# Nanobody design against a Flavobacterium sigma 54 modulation/S30EA-like ribosomal protein

Target sequence: MQIQYNISNIGEEDQRIVERLDDLFNSNLSRFTEKITRLEVHLSDENSHKEGQNDKRCMLEARIAGVSPIAVTSQASSFDEASKIASGKLKNKLDTIFDKLKN

Starting nanobody, numbered sequentially rather than by an antibody scheme: QVQLVESGGGLVQAGGSLRLSCTASGRTSSIYNMAWFRQAPGKEREFLATVGWSSGSPYYMDSVKGRFTISRDKGKNTVYLQMDSLKPEDTAVYYCTAEDADNPEDDYWGQGTQVTVSS

Predicted complex (target, then binder):
Amino acid sequence: MQIQYNISNIGEEDQRIVERLDDLFNSNLSRFTEKITRLEVHLSDENSHKEGQNDKRCMLEARIAGVSPIAVTSQASSFDEASKIASGKLKNKLDTIFDKLKN
Amino acid sequence: QVQLVESGGGLVQAGGSLRLSCTASGRTSSIYNMAWFRQAPGKEREFLATVGWSSGSPYYMDSVKGRFTISRDKGKNTVYLQMDSLKPEDTAVYYCTAEDADNPEDDYWGQGTQVTVSS
């Protein structure tokens, strides 16, 4: 599984975030790593000037051979939280899609 | 179109329990995920928990882990939130959401149900 990161408006935030997210996505999506040819990860700070806002956004797009691209999005107070929520959504969506194909 | 109807909200004393229900109707065949959010007065909307529709696997934010339990009944198209050990800071409007695999741009939201926890 290839993971591609696109990060905008992250500013001076943690520069080791890619290392942590590599571990997160490979762990949480481990059952699908042979099916996902590319995972695109988009991180953005939607409204960083307001304190206490859930303004960190994560969008995941999974590319799978023979299937239309699958996307999910989330927002939270940190990129780590947003990414955890998005990875869970993607896992649930993949479970549902592959359950339909099993029949 | 999916319609979501929450129920089970109300007034409860601190330390008490409530069970929220959310029933989905309409074109529900592609729902892959259901979740609960809340919004307290003057605060941002907060994600609480989600459950995979196919797997039944839950995920909780740390703020409610150990006190709240999310579950679903596929036969009734219903998701539940069991809330135990309630605190005054749990006072909020609670919203049910559903996500559709065939229509990823349309997150469905219920009308919300008020939960008030008195000290």

All structures and effects on binding described here were predicted computationally, not measured.

## The CDR3 and CDR1 loops

A candidate carrying Glu99Ile in the binder's CDR3 ranked lower than the starting design. Neither had a reliable pose on the target, so contacts could not explain the difference.

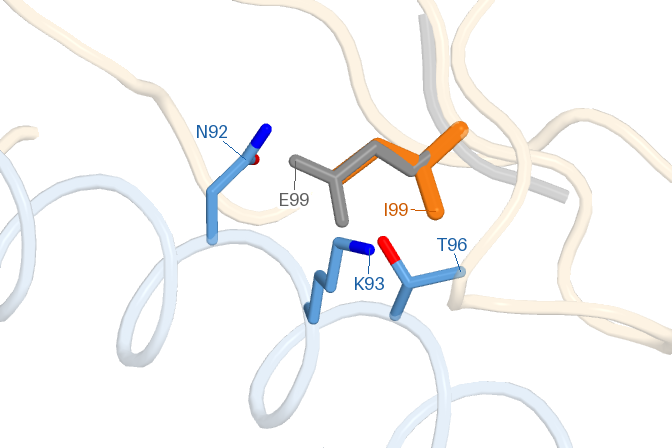
Glu99Ile near target Asn92, Lys93 and Thr96, with the old side chain gray, the new one orange and target residues blue. These views use one predicted model apiece and draw its polar contacts as dashes; the description keeps to bonds found in a majority of the models.

Tyr32Asp, in CDR1, ranked higher and became the running best. Where the starting design had no dependable placement, binder Asp32 formed a salt bridge with target Lys93. Pairing with this helical lysine may have helped settle the pose.

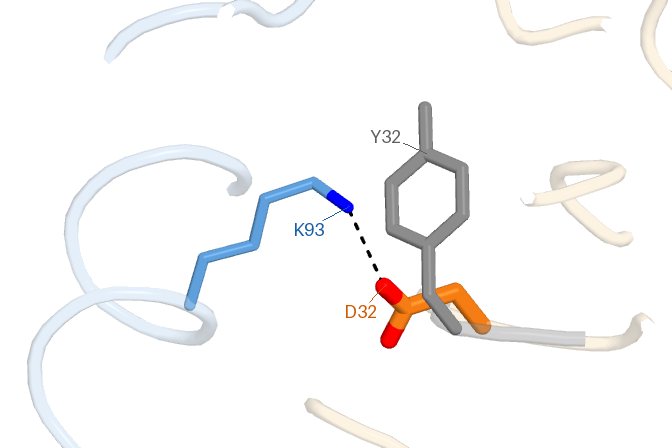
Tyr32Asp with target Lys93.

The neighboring change Asn33Asp ranked far lower. Binder Asn33 had rested against target Lys89 and hydrogen-bonded to its backbone and to target Asn92, whereas the candidate could not be placed reliably. Aspartate lacks the amide's hydrogen-bond donor, which probably mattered more than any attraction to nearby lysines.

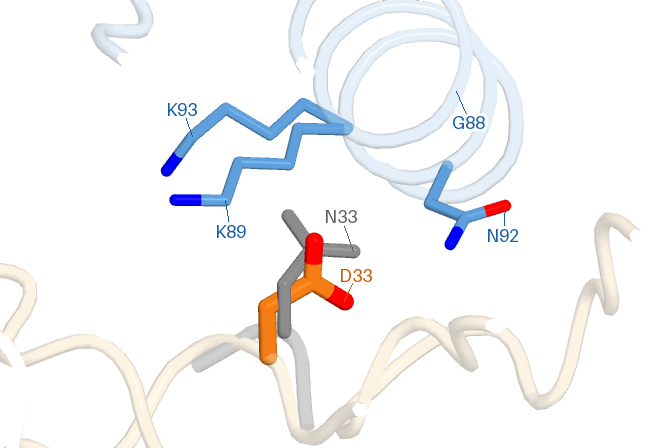
Asn33Asp near target Lys89, Asn92 and Lys93.

## CDR2 and CDR3 along the target helices

With Tyr59Arg in CDR2, the candidate ranked far lower. The binder's tyrosine had lain against target Asn28 and Gly88, hydrogen-bonding to the former; with arginine the pose became uncertain. A flexible cation was plausibly a poor substitute for a flat ring beside a lysine-rich helix.

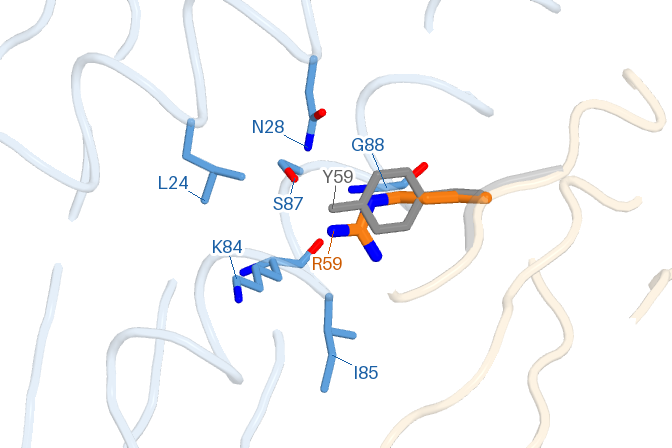
Tyr59Arg near target Asn28, Lys84 and Gly88.

Asp107Glu, in CDR3, ranked lower. Binder Asp107 had formed a salt bridge with target Lys89, and the glutamate candidate had no clear pose. Since the charge was preserved, the reach of the side chain appeared to matter too.

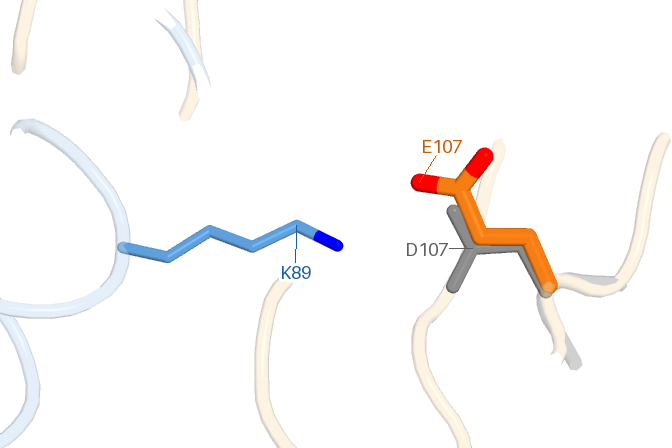
Asp107Glu with target Lys89.

Together, the CDR2 changes Gly52Thr and Ser57His ranked lower. Binder Gly52 had grazed target Asn92, while binder Ser57 had made a backbone hydrogen bond to that residue and another hydrogen bond to target Asp95. Both changes added bulk and the pose became unreliable, but their effects could not be separated.

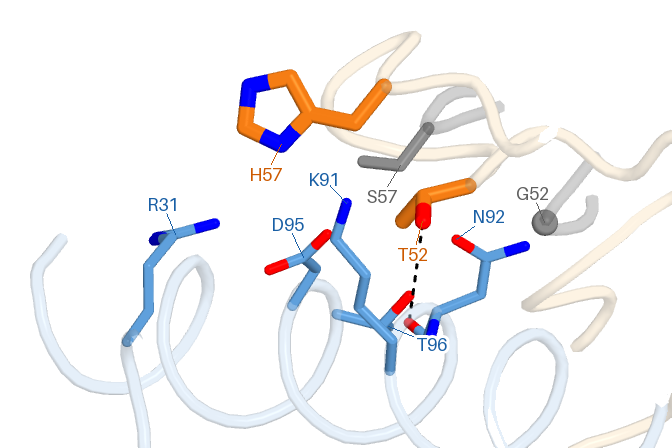
Gly52Thr and Ser57His near target Asn92, Asp95 and Thr96.

Pairing Gly52Ser with Pro104Ile in CDR3 also gave a lower rank. The binder's glycine and proline had made only faint contact, with target Asn92 and strand residue Thr73 respectively. The candidate lacked a dependable pose, and neither change could be singled out.

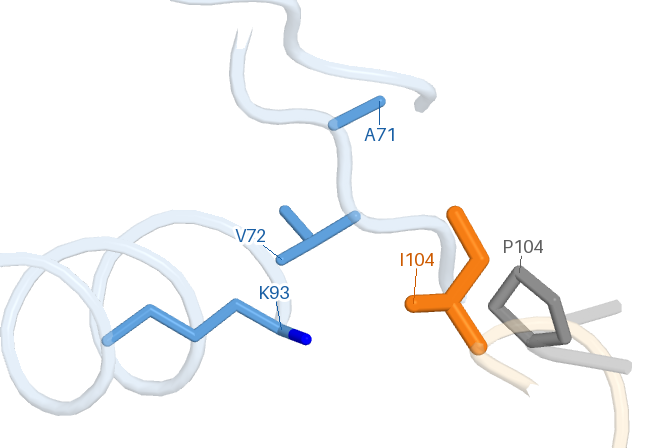
Pro104Ile near target Ala71, Val72 and Lys93.

Ser57Phe ranked far lower, and no reliable pose replaced the one in which the binder's serine hydrogen-bonded to target Asn92 and Asp95. Phenylalanine has no hydroxyl to offer a carboxylate, and its ring may have crowded this polar site.

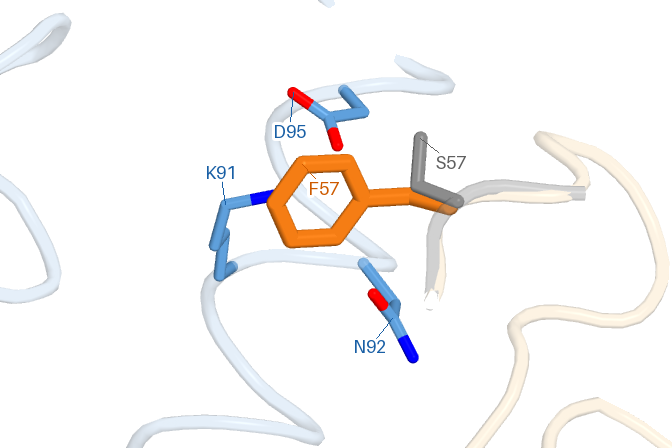
Ser57Phe near target Lys91, Asn92 and Asp95.

The candidate with Gly52Ala alone ranked lower. Adding just a methyl group where the binder had brushed target Asn92 left the pose in doubt. This suggested either very little room or a loop shape that depended on glycine.

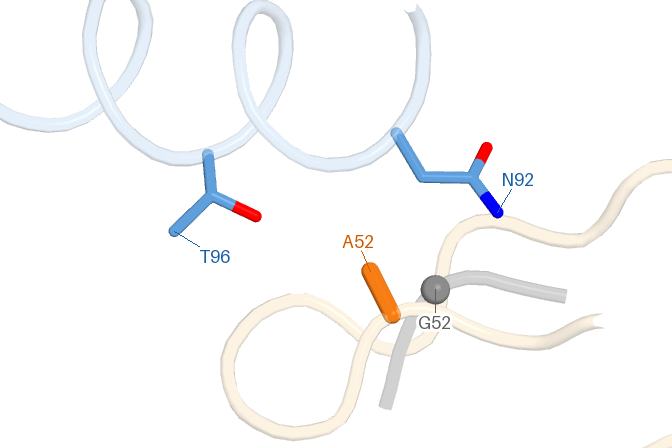
Gly52Ala near target Asn92 and Thr96.

Ala101Leu, in CDR3, ranked higher and joined Asp32 in the running best. The binder's alanine had made no consistent contact, whereas leucine just reached target Lys93. The longer side chain may have begun to cover the lysine's hydrocarbon stem, although so light a contact was only a partial explanation.

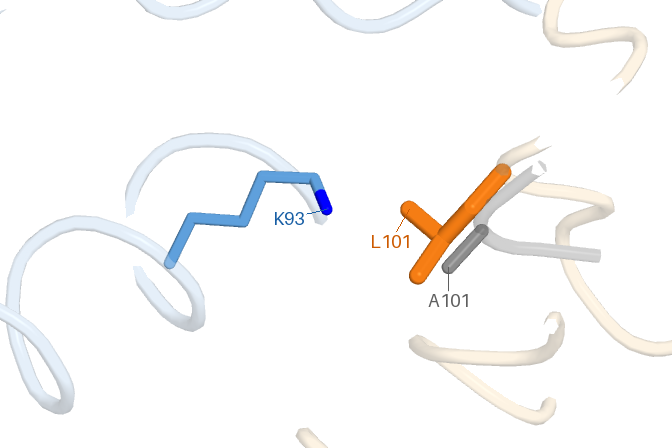
Ala101Leu with target Lys93.

A far lower rank followed Asp107Ile. The change removed the binder carboxylate that had paired with target Lys89, and the candidate could not be positioned with confidence. Taken with the glutamate result, this pointed to a need for a short acidic side chain.

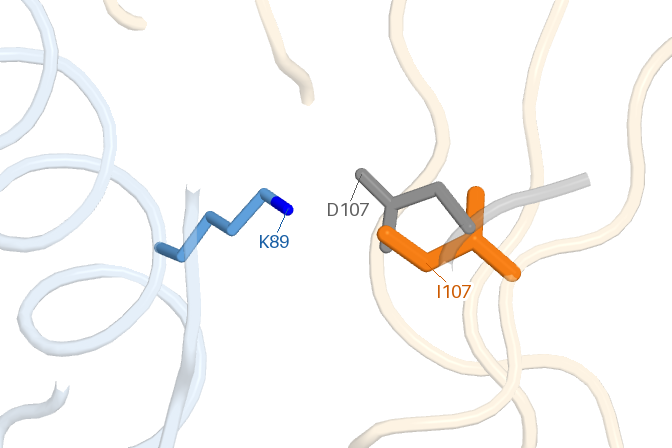
Asp107Ile with target Lys89.

Gly52Asp ranked far lower, with an uncertain pose in place of the glycine's light contact with target Asn92. As with the other replacements at this binder position, crowding or backbone strain was a plausible cause, perhaps compounded by burying a charge.

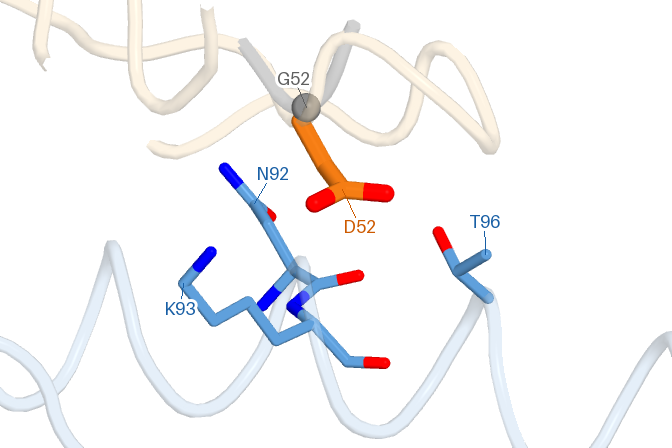
Gly52Asp near target Asn92, Lys93 and Thr96.

One position earlier, Val51Ser ranked far lower and likewise gave no dependable pose. The binder's valine had only skimmed target Asn92, too little to account for the drop. This position usually faces the nanobody core, so serine may have weakened the support beneath CDR2.

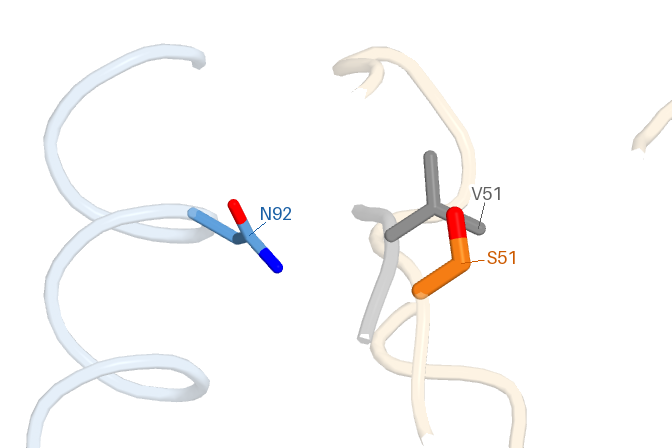
Val51Ser near target Asn92.

The candidate bearing Ser55Ile ranked lower. Binder Ser55 had sat against target Asp95 and Thr96, with a backbone hydrogen bond to the latter, and the pose became unreliable with isoleucine. A branched hydrophobic group probably fitted this close, polar contact less well.

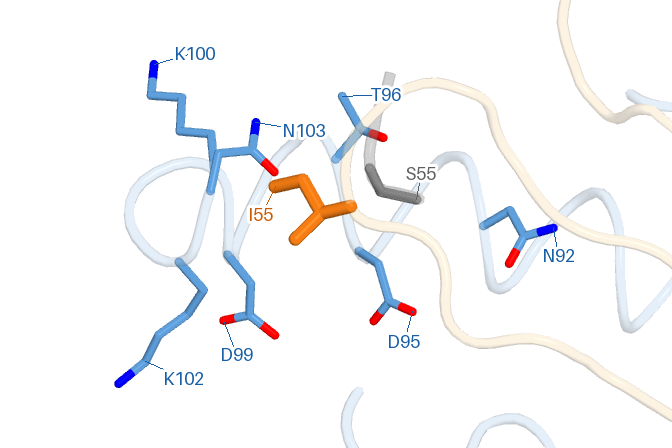
Ser55Ile near target Asn92, Asp95, Thr96 and Asp99.

## CDR3 at the target strand

Pro104Val ranked about level with the running best and was not kept. In the running best, binder Pro104 made a backbone hydrogen bond to target Thr73, and valine preserved it, as suited a main-chain interaction. Elsewhere, binder Ser55 lost its packing against target Thr96, as did binder Ser57 against target Asp95.

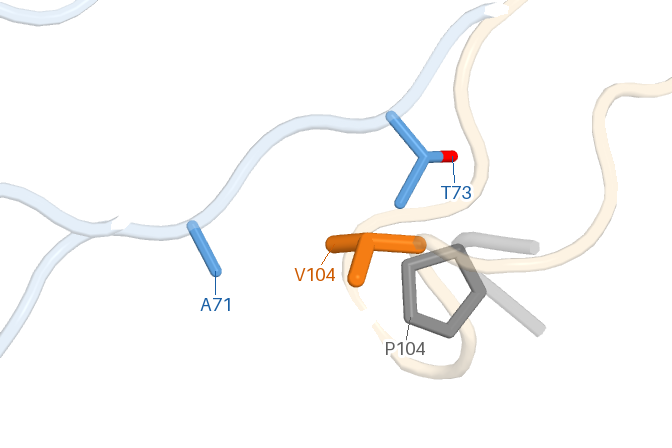
Pro104Val near target Ala71 and Thr73.

Combining Asp32Ser with Pro104Val gave a lower rank. Without a reliable pose, neither the binder's salt bridge to target Lys93 nor its hydrogen bond to target Thr73 could be confirmed. Because Pro104Val alone had been neutral, the likelier cause was Ser32, which offered neither a charge nor much packing surface.

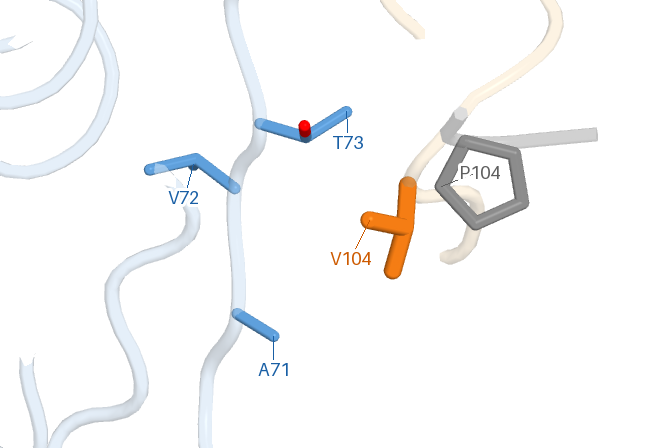
Pro104Val near target Ala71, Val72 and Thr73.

## The three loops at the lysine-rich helix

Asp32Tyr with Ser54Thr ranked far higher, and both changes entered the running best alongside Leu101. The restored binder Tyr32 exchanged the salt bridge to target Lys93 for packing against target Lys89, Asn92, Lys93 and Thr96. In CDR2, binder Ser54 had simply rested on target Thr96, whereas threonine hydrogen-bonded to it and packed against target Asp99.

Other contacts shifted too. Binder Asn33 moved its packing from target Lys89 to Asn92 and lost its bond to the Lys89 backbone, while binder Thr50 left target Gly88. Framework Glu44 of the binder gained packing with target Gln53 and a hydrogen bond to the backbone of target Asn54. Broader coverage of the helix may have explained the gain, but neither change was isolated in this background. Tyrosine's earlier, poorer showing suggested that its value depended on the surrounding residues.

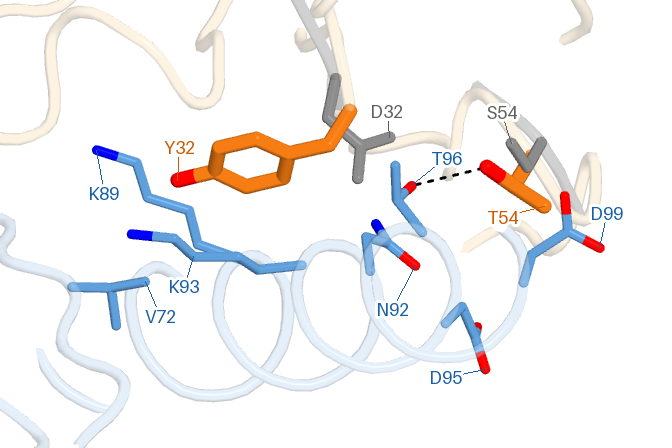
Asp32Tyr and Ser54Thr near target Lys89, Asn92, Lys93, Thr96 and Asp99.

On this new background, Tyr59Arg ranked far lower. The binder's tyrosine had packed against target Lys84, whereas arginine instead contacted and hydrogen-bonded to target Asn28. Binder framework residues Glu44, Arg45 and Phe47 lost their packing with target Ser77, Asn54 and Glu81 respectively. The new hydrogen bond apparently did not offset these losses, and repulsion from the lysine may have contributed.

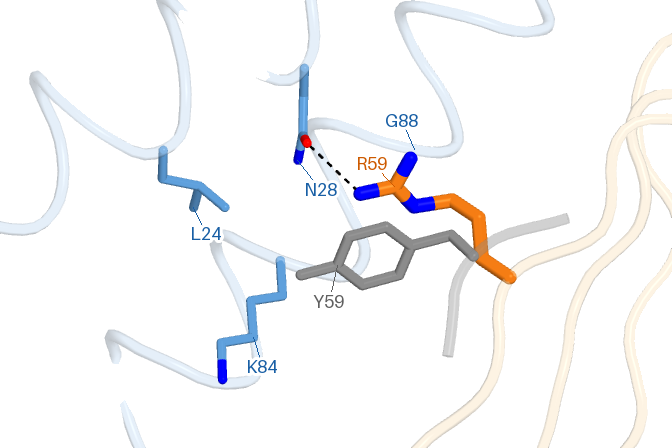
Tyr59Arg near target Asn28, Lys84 and Gly88.

Glu99Gln ranked higher and was carried into the running best. The binder's glutamine kept the packing against target Lys89 but gave up the salt bridge, and binder Arg45 no longer packed against target Asn54. These losses did not explain the gain. Possibly binder Asp107 already satisfied the lysine, making a neutral polar group cheaper to bury than a second carboxylate.

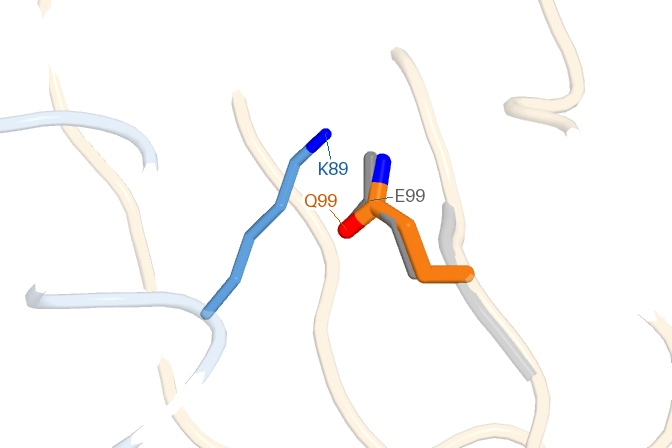
Glu99Gln with target Lys89.

## The overall best design

The overall best carried Ser54Thr, Glu99Gln and Ala101Leu, with position 32 back at its original tyrosine. It ranked far higher than the starting design, and its interface was predicted with confidence.

Final sequence: QVQLVESGGGLVQAGGSLRLSCTASGRTSSIYNMAWFRQAPGKEREFLATVGWTSGSPYYMDSVKGRFTISRDKGKNTVYLQMDSLKPEDTAVYYCTAQDLDNPEDDYWGQGTQVTVSS

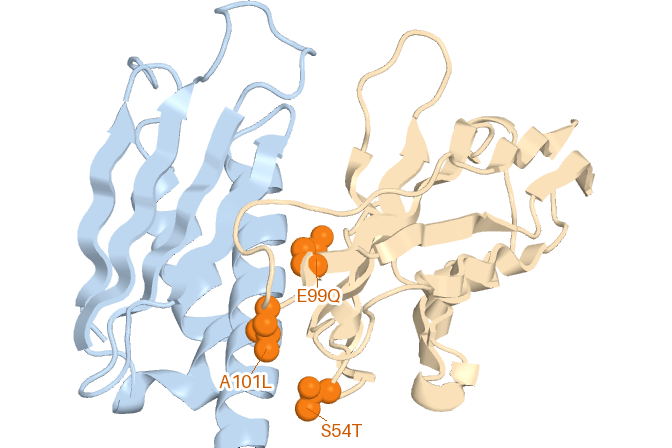
The final complex, with the target pale blue, the binder pale orange and side chains that differ from the start as orange spheres.

## What this target wants from a binder

The predictions favored broad coverage of the target helix from Glu81 to Lys100. On the binder, this meant aromatic Tyr32 across target Lys89, Asn92, Lys93 and Thr96, and hydrophobic Leu101 against target Lys93, Ile97 and Lys100. Target Lys89 was best served by a short acid at binder position 107 and a neutral amide at 99. Binder Asn33 and Thr54 supplied hydrogen bonds to target Asn92 and Thr96 respectively.

Farther along the helix, binder Tyr59 and Met61 covered target Lys84, binder Phe37 and Phe47 covered target Ile85, and Phe47 also engaged target Glu81. Binder Glu44 and Arg45 hydrogen-bonded to the target's loop at Asn54. Of these binder positions, only 59 was varied.

The predictions disfavored replacing binder Gly52, placing serine at 51 or bulky hydrophobes at 55 and 57, and introducing aspartate at 33, arginine at 59, or glutamate or isoleucine at 107. Although the target face was rich in lysine, the most favored design met it mainly with packing and neutral hydrogen bonds, retaining the salt bridge from binder Asp107.